# Reading a minibinder's interface with ribosomal protein uL23

The starting design is a 91-residue helical minibinder set against large ribosomal subunit protein uL23 from *Caldivirga maquilingensis*. Every structure and binding outcome here comes from computation, with nothing measured in the lab.

Target sequence: MSTQPIITRFVLTEKAIRLAEKENTLTIVVPRSVNKKVIKDYVEKAYKVKVIDVRTLITMEGEKKAYVRLSSENNAIELLTNLGLL

Starting design: GKLSKKEFEALKEFARQARAETRGTVQIIRSGGTIEAQKRLARVVIKAVKNAKTRIENALKEAGSPEAIALLETKRELAEEKMAALRKLLQ

Structure prediction before any mutation:
């Protein structure tokens, strides 16, 4: 990758994987300083997908969690398997 | 042509990492939910790997260099191994 990665980790709990399957949505942890626009741009470039929505929240542990919904042209489960995460 | 030593060593490291990732996938599935939930997720991942294997097979029809062919054949073998490991979760 030519750009510096911003994803601290993918969340791969049962809930997160059901979101990927049912809602075509990735769940990731990013640095708190990273905003929605940066997340969208990074994910689109890094994984060659189209992102239609990004939601973020700060967890009780102080981490920024992001929910990244992909266009129907892309498949979140297939992306996770291609990345070797599933 | 034949792979250089550097190319061969890179391919071995790639396969080692992929096999570790397969073990990680199995662990994730086994850590989640009921046995039936584990089987359901295994089936979803198997389908995704089958689709990837089909793309690999199509790419092999177009590959021209020994390096590209070796990489694609390795990916195909790894995909088959991953599906076999996941199918064990269905038993």
């Amino acid at each position: 990758m030519s750009t510096q990665p911003i994803i601290t980790r993918f969340v791969l709990t049962e809930k997160a994987i059901r979101l990927a399957e049912k809602e075509n949505t990735l769940t990731i942890v990013v640095p708190r300083s990273v905003n929605k626009k940066v997340i969208k741009d990074y994910v689109e470039k890094a994984y060659k997908v189209k992102v239609i929505d990004v939601r973020t929240l700060i967890t009780m542990e102080g981490e920024k969690k992001a929910y990244v919904r992909l266009s129907s042209e892309n498949n979140a489960i297939e992306l996770l398997t291609n990345l070797g995460l599933l | 042509g034949k792979l250089s030593k550097k190319e061969f060593e890179a391919l071995k490291e790639f396969a080692r990492q992929a096999r570790a990732e397969t073990r990680g996938t199995v662990q994730i599935i086994r850590s989640g939910g009921t046995i039936e939930a584990q089987k359901r997720l295994a089936r979803v991942v198997i389908k995704a790997v089958k689709n990837a294997k089909t793309r690999i097979e199509n790419a092999l029809k177009e590959a021209g260099s020994p390096e590209a062919i070796a990489l694609l054949e390795t990916k195909r073998e790894l995909a088959e191994e991953k599906m076999a490991a996941l199918r064990k979760l269905l038993q």

The binder's second helix supplies most of the contacts. Its L41, V44, V45 and A48 lie against target I17, I77, L86 and E78/T81, respectively. Flanking them, binder R40 and R55 form salt bridges with target E21 and E78. The first and third helices both reach L86, the target's last residue.

Each mutant is compared with the parent sequence, meaning the best design so far. Swaps always name binder positions.

## T25F/K82F

T25 in helix 1 and K82 in helix 3 both hydrogen-bond to the backbone of target L86, and T25 also packs against that residue. With phenylalanine at both positions, predicted affinity is lower, and no reliable pose emerges. Phenylalanine side chains cannot make either hydrogen bond, a plausible cause.

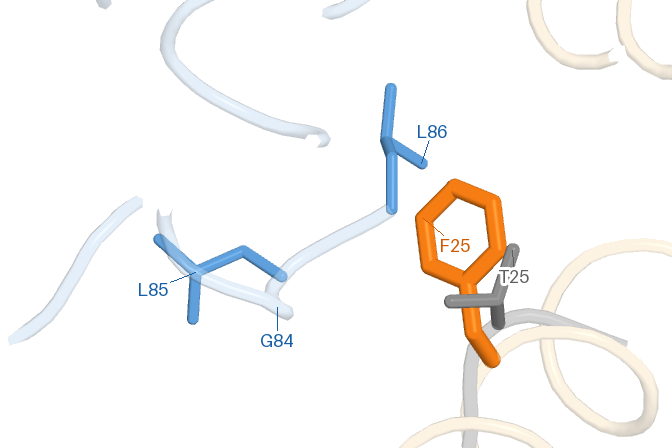
T25F is overlaid on the parent's pose near target G84, L85 and L86, with the old side chain gray, the new one orange and target residues blue. The close-ups each come from a single predicted structure, whose polar contacts are dashed; the text goes by what most predictions agree on, which may be fewer bonds.

## V45G/R55L

In helix 2, V45 rests on target L86 and R55 pairs with target E78. The mutant scores below the parent sequence and cannot be placed with confidence. Losing either the nonpolar contact or the salt bridge could explain this, and glycine may also loosen the helix.

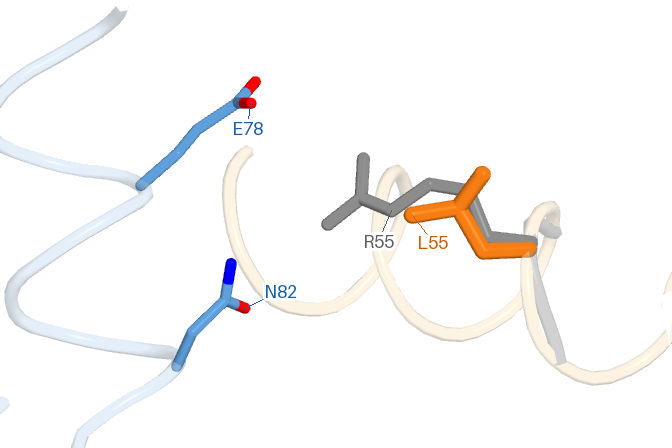
R55L is overlaid on the parent's pose beside target E78 and N82.

## T25Y/R40Q

T25 holds the backbone of target L86, while R40 bridges to target E21 but sits near the like-charged target K22. This pair is predicted to bind more weakly, with an uncertain pose. Glutamine gives up the attraction along with any repulsion, and tyrosine may be too large to reproduce threonine's hydrogen bond.

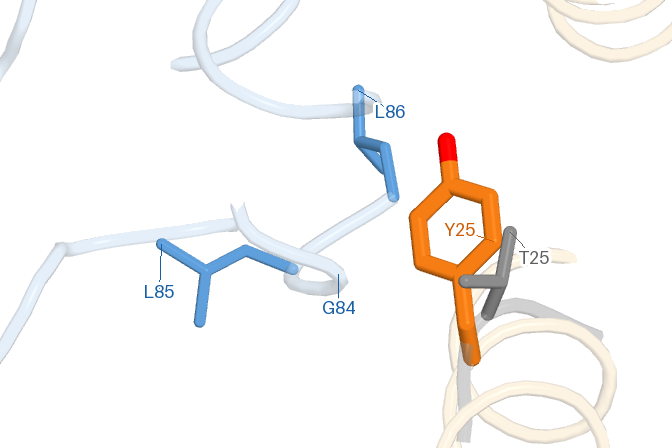
T25Y is overlaid on the parent's pose near target G84, L85 and L86.

## L41F/A48F

Both positions lie in helix 2, where L41 touches target I17 and A48 fits against target E78 and T81. Two aromatic rings here give lower predicted affinity, and the modelled complex is unreliable. Crowding is a reasonable guess, especially where a ring replaces alanine's methyl group, but neither swap is tested alone.

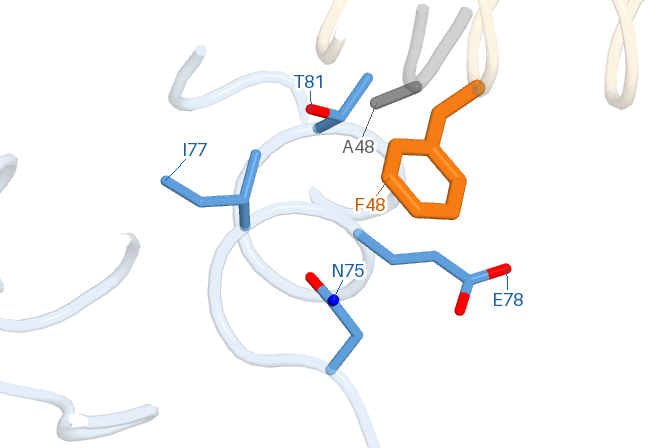
A48F appears with target N75, I77, E78 and T81.

## A48G/A52Q

A48 contacts target E78 and T81, while A52, one turn along, only grazes target N82. The mutant scores below the parent sequence, without a dependable pose. Glycine removes a packing surface and favors helices less than alanine does, which may matter, though the glutamine could contribute too.

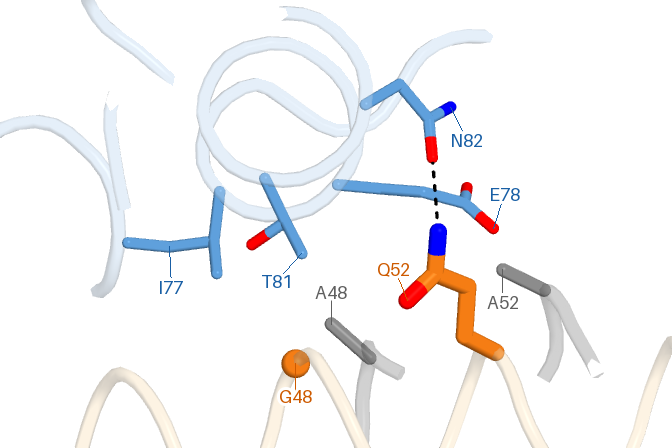
A48G and A52Q appear with target I77, E78, T81 and N82.

## I28E/R55A

I28 in helix 1 leans on target L12, and R55 makes the salt bridge to target E78. Predicted affinity is lower after these swaps, and the binder's position is unclear. Placing a charge against a nonpolar patch probably carries a cost, as may removing the salt bridge.

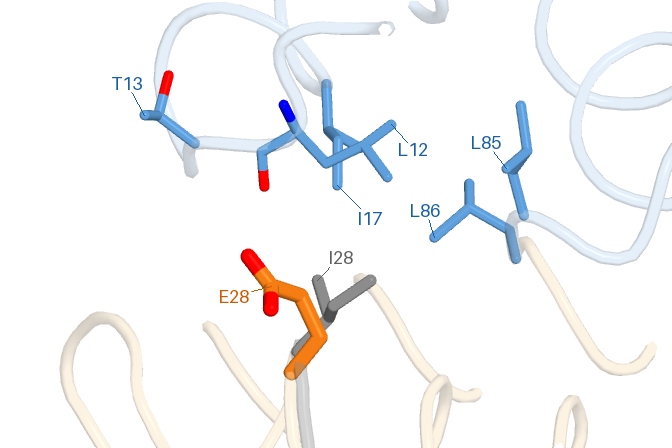
I28E is overlaid on the parent's pose among target L12, T13, I17, L85 and L86.

## V45M

This single swap replaces the valine touching target L86 with a longer, flexible, still nonpolar side chain. The mutant is predicted to bind more weakly. There is no trustworthy pose to inspect, but the result suggests that shape matters here as well as hydrophobicity.

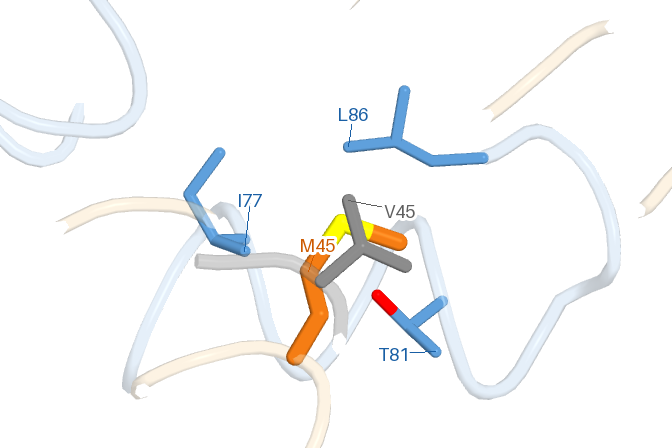
V45M appears with target I77, T81 and L86.

## A52H

A52 in helix 2 makes only glancing contact with target N82. With histidine there, predicted affinity is essentially unchanged, and the swap is not carried forward. The ring also just brushes N82, so this position seems to have room for a larger residue without gaining from this one.

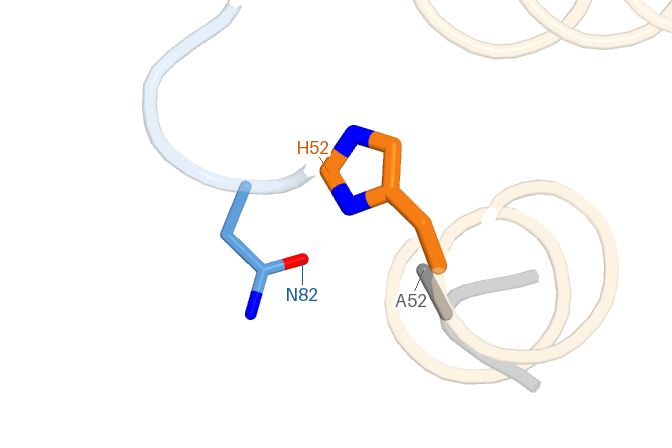
A52H appears beside target N82.

## V45A

Here the valine against target L86 is shortened to alanine. The mutant scores below the parent sequence and has no well-defined pose. Alanine suits helices, so lost packing is the likelier explanation. Together with the methionine and glycine results, this suggests that valine is a close fit.

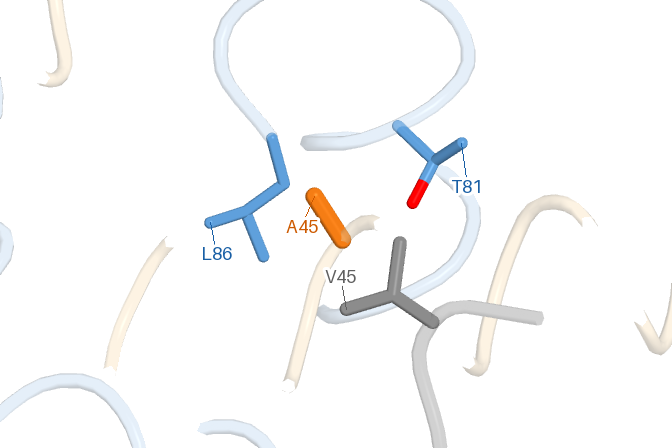
V45A appears with target T81 and L86.

## K82H

K82 reaches from helix 3 to the backbone of target L86. Histidine gives lower predicted affinity and leaves the placement in doubt. It can donate a hydrogen bond, but it is shorter than lysine and usually neutral, so it may lack the reach or charge that suits the target's chain end.

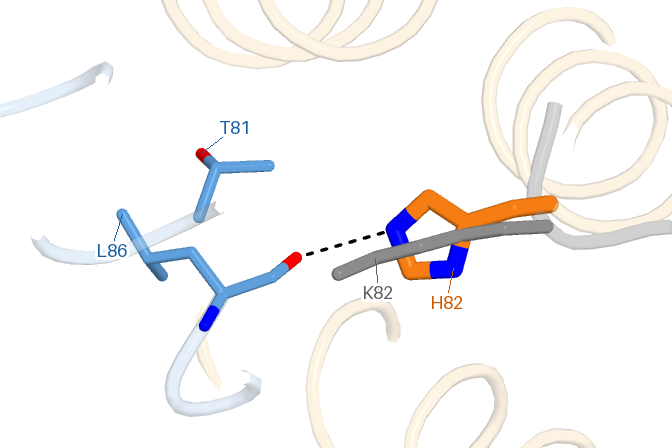
K82H appears with target T81 and L86.

## G33Q/L41Q

G33, in the loop between the first two helices, scarcely meets target E14, while L41 packs against target I17. The double glutamine mutant is predicted to bind more weakly, with no convincing pose. A long polar side chain may sit poorly beside I17, or the loop may accommodate glutamine badly.

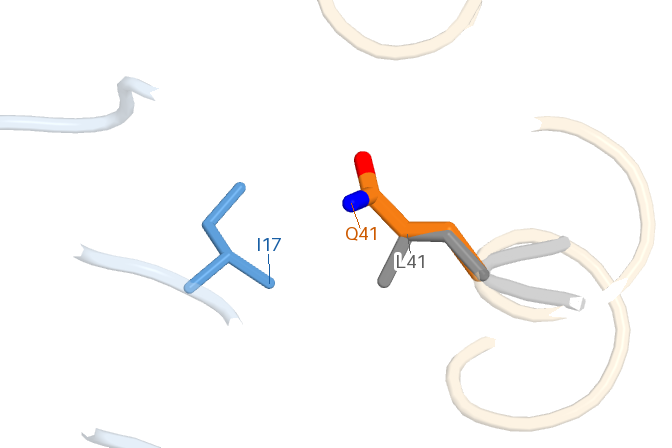
L41Q is overlaid on the parent's pose beside target I17.

## T25S/K82L

These swaps change both binder residues that hydrogen-bond to the backbone of target L86. Predicted affinity is lower, and the arrangement of the chains is uncertain. Serine keeps a hydroxyl but loses a methyl group, while leucine's side chain cannot hydrogen-bond at all. Either loss could contribute.

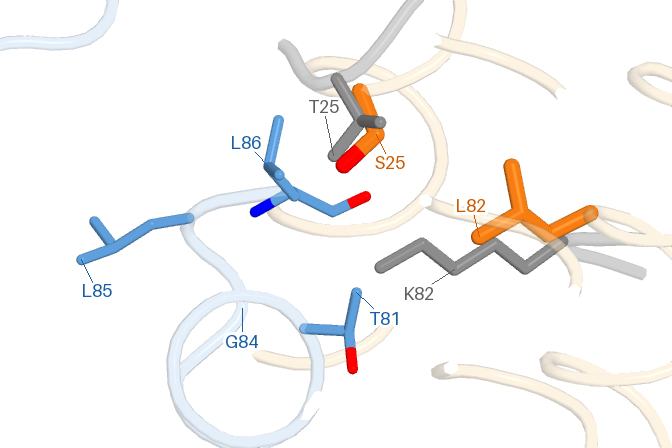
T25S and K82L are overlaid on the parent's pose near target T81, G84, L85 and L86.

## K82G

This swap removes the side chain linking helix 3 to target L86. The mutant scores below the parent sequence, again without a reliable pose. Phenylalanine, histidine, leucine and glycine at this position all accompany weaker predicted binding, consistent with a need for lysine's long, charged hydrogen-bond donor.

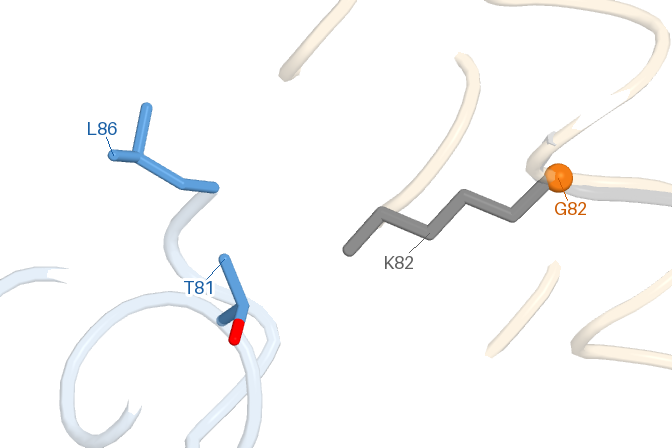
K82G is overlaid on the parent's pose near target T81 and L86.

## G32L

G32 sits in the loop after helix 1 and hardly reaches target E14. With leucine, predicted affinity is much higher, and this mutant becomes the parent sequence. L32 packs against target E14. Elsewhere, binder I28 gains contact with target L86, and binder R40 now packs against target E21.

Although glutamate is charged at its tip, its methylene groups offer a surface that leucine can cover. That added packing probably helps, and replacing a flexible glycine may also steady the loop.

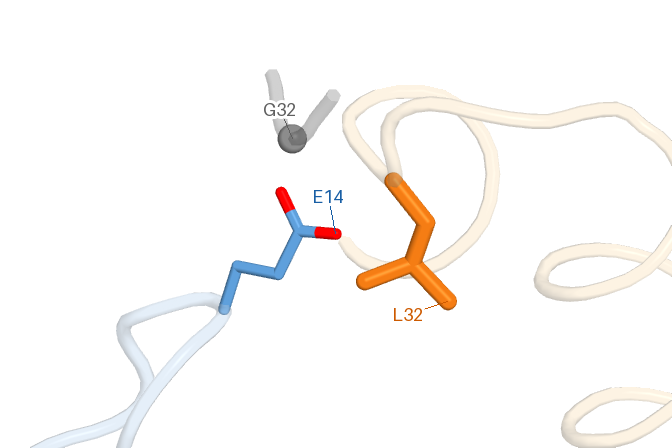
G32L appears beside target E14.

## I28L/L41T

In the new parent sequence, I28 touches target L86, and L41 touches target I17 and L86. The mutant is predicted to bind more tightly, so both swaps are carried forward. L28 packs against target L12, while T41 only skims target I17. Binder R40 trades one nearby positive charge, target K22, for another, target R18.

Leucine's different branching may fit the nonpolar patch better, and a shorter residue at 41 may let the helix settle. The contacts do not clearly explain the gain, however, and neither swap can be credited alone.

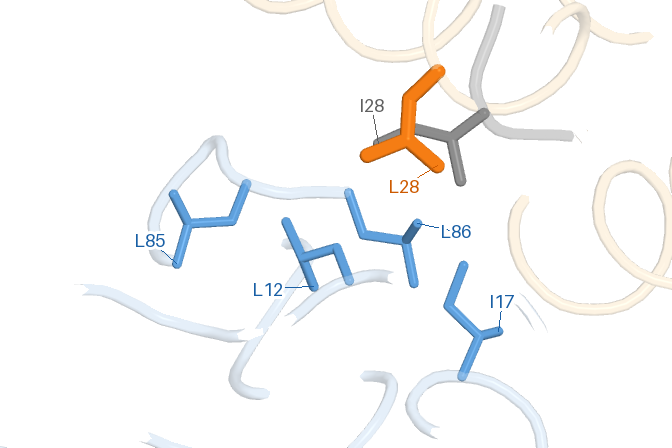
I28L appears among target L12, I17, L85 and L86.

## G33S/V44K

Loop residue G33 makes marginal contact with target E14, and V44 in helix 2 now lies against target E21 and I77. The mutant scores above the parent sequence and replaces it. S33 hydrogen-bonds to target E14 through both backbone and side chain, while K44 keeps the packing against target E21 but not I77.

Binder T41 also gains a hydrogen bond to target E21, and binder R55 gains one to target N82. In exchange, binder E21 leaves target G84, and binder N51 loses its hydrogen bond to target E78. The new polar contacts plausibly outweigh these losses. Lysine's charge may also suit the nearby glutamate, although the two swaps' shares cannot be separated.

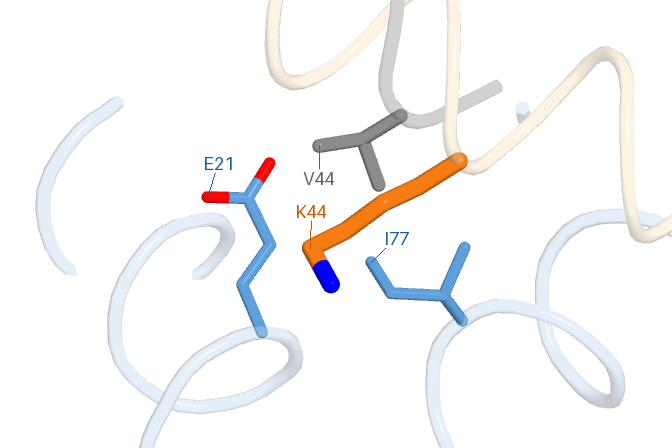
V44K appears with target E21 and I77.

## The design with I28L/G32L/S33, T41 and K44 together

The best design overall carries I28L/G32L/G33S/L41T/V44K. Its predicted affinity is much higher than the starting design's, and its interface is modelled with confidence.

Final design: GKLSKKEFEALKEFARQARAETRGTVQLIRSLSTIEAQKRTARKVIKAVKNAKTRIENALKEAGSPEAIALLETKRELAEEKMAALRKLLQ

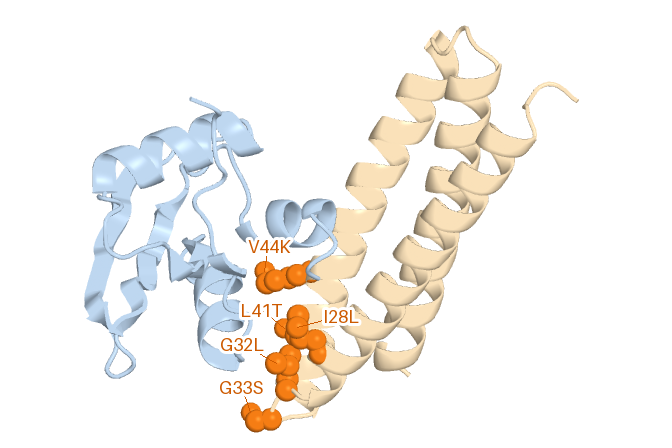
The whole final complex shows the target in pale blue and the binder in pale orange, with side chains that differ from the start as orange spheres.

## What uL23 wants from a binder

Around the target's last residue, L86, the predictions favor close packing combined with hydrogen bonds to its backbone. Binder T25 and K82 supply those bonds, V45 provides a compact branched surface, and L28 spans target L12, I17 and L86. Nearby, the small binder A48 fits against target E78 and T81.

They also favor partners for the target's glutamates. In the binder loop, L32 packs against target E14 and S33 hydrogen-bonds to it, with G32L the one swap shown to bring a large predicted gain alone. Target E21 takes a salt bridge from binder R40, a hydrogen bond from T41 and packing from K44. Binder R55 pairs with target E78 and hydrogen-bonds to target N82.

The clearest changes to avoid, because single swaps isolate them, are resizing binder V45 and replacing K82 with a shorter residue. Paired swaps argue more tentatively against aromatic rings at binder 25, 41 or 48, glycine at 48, a negative charge at 28, glutamine at 33 or 41, and removing the arginine at 40 or 55.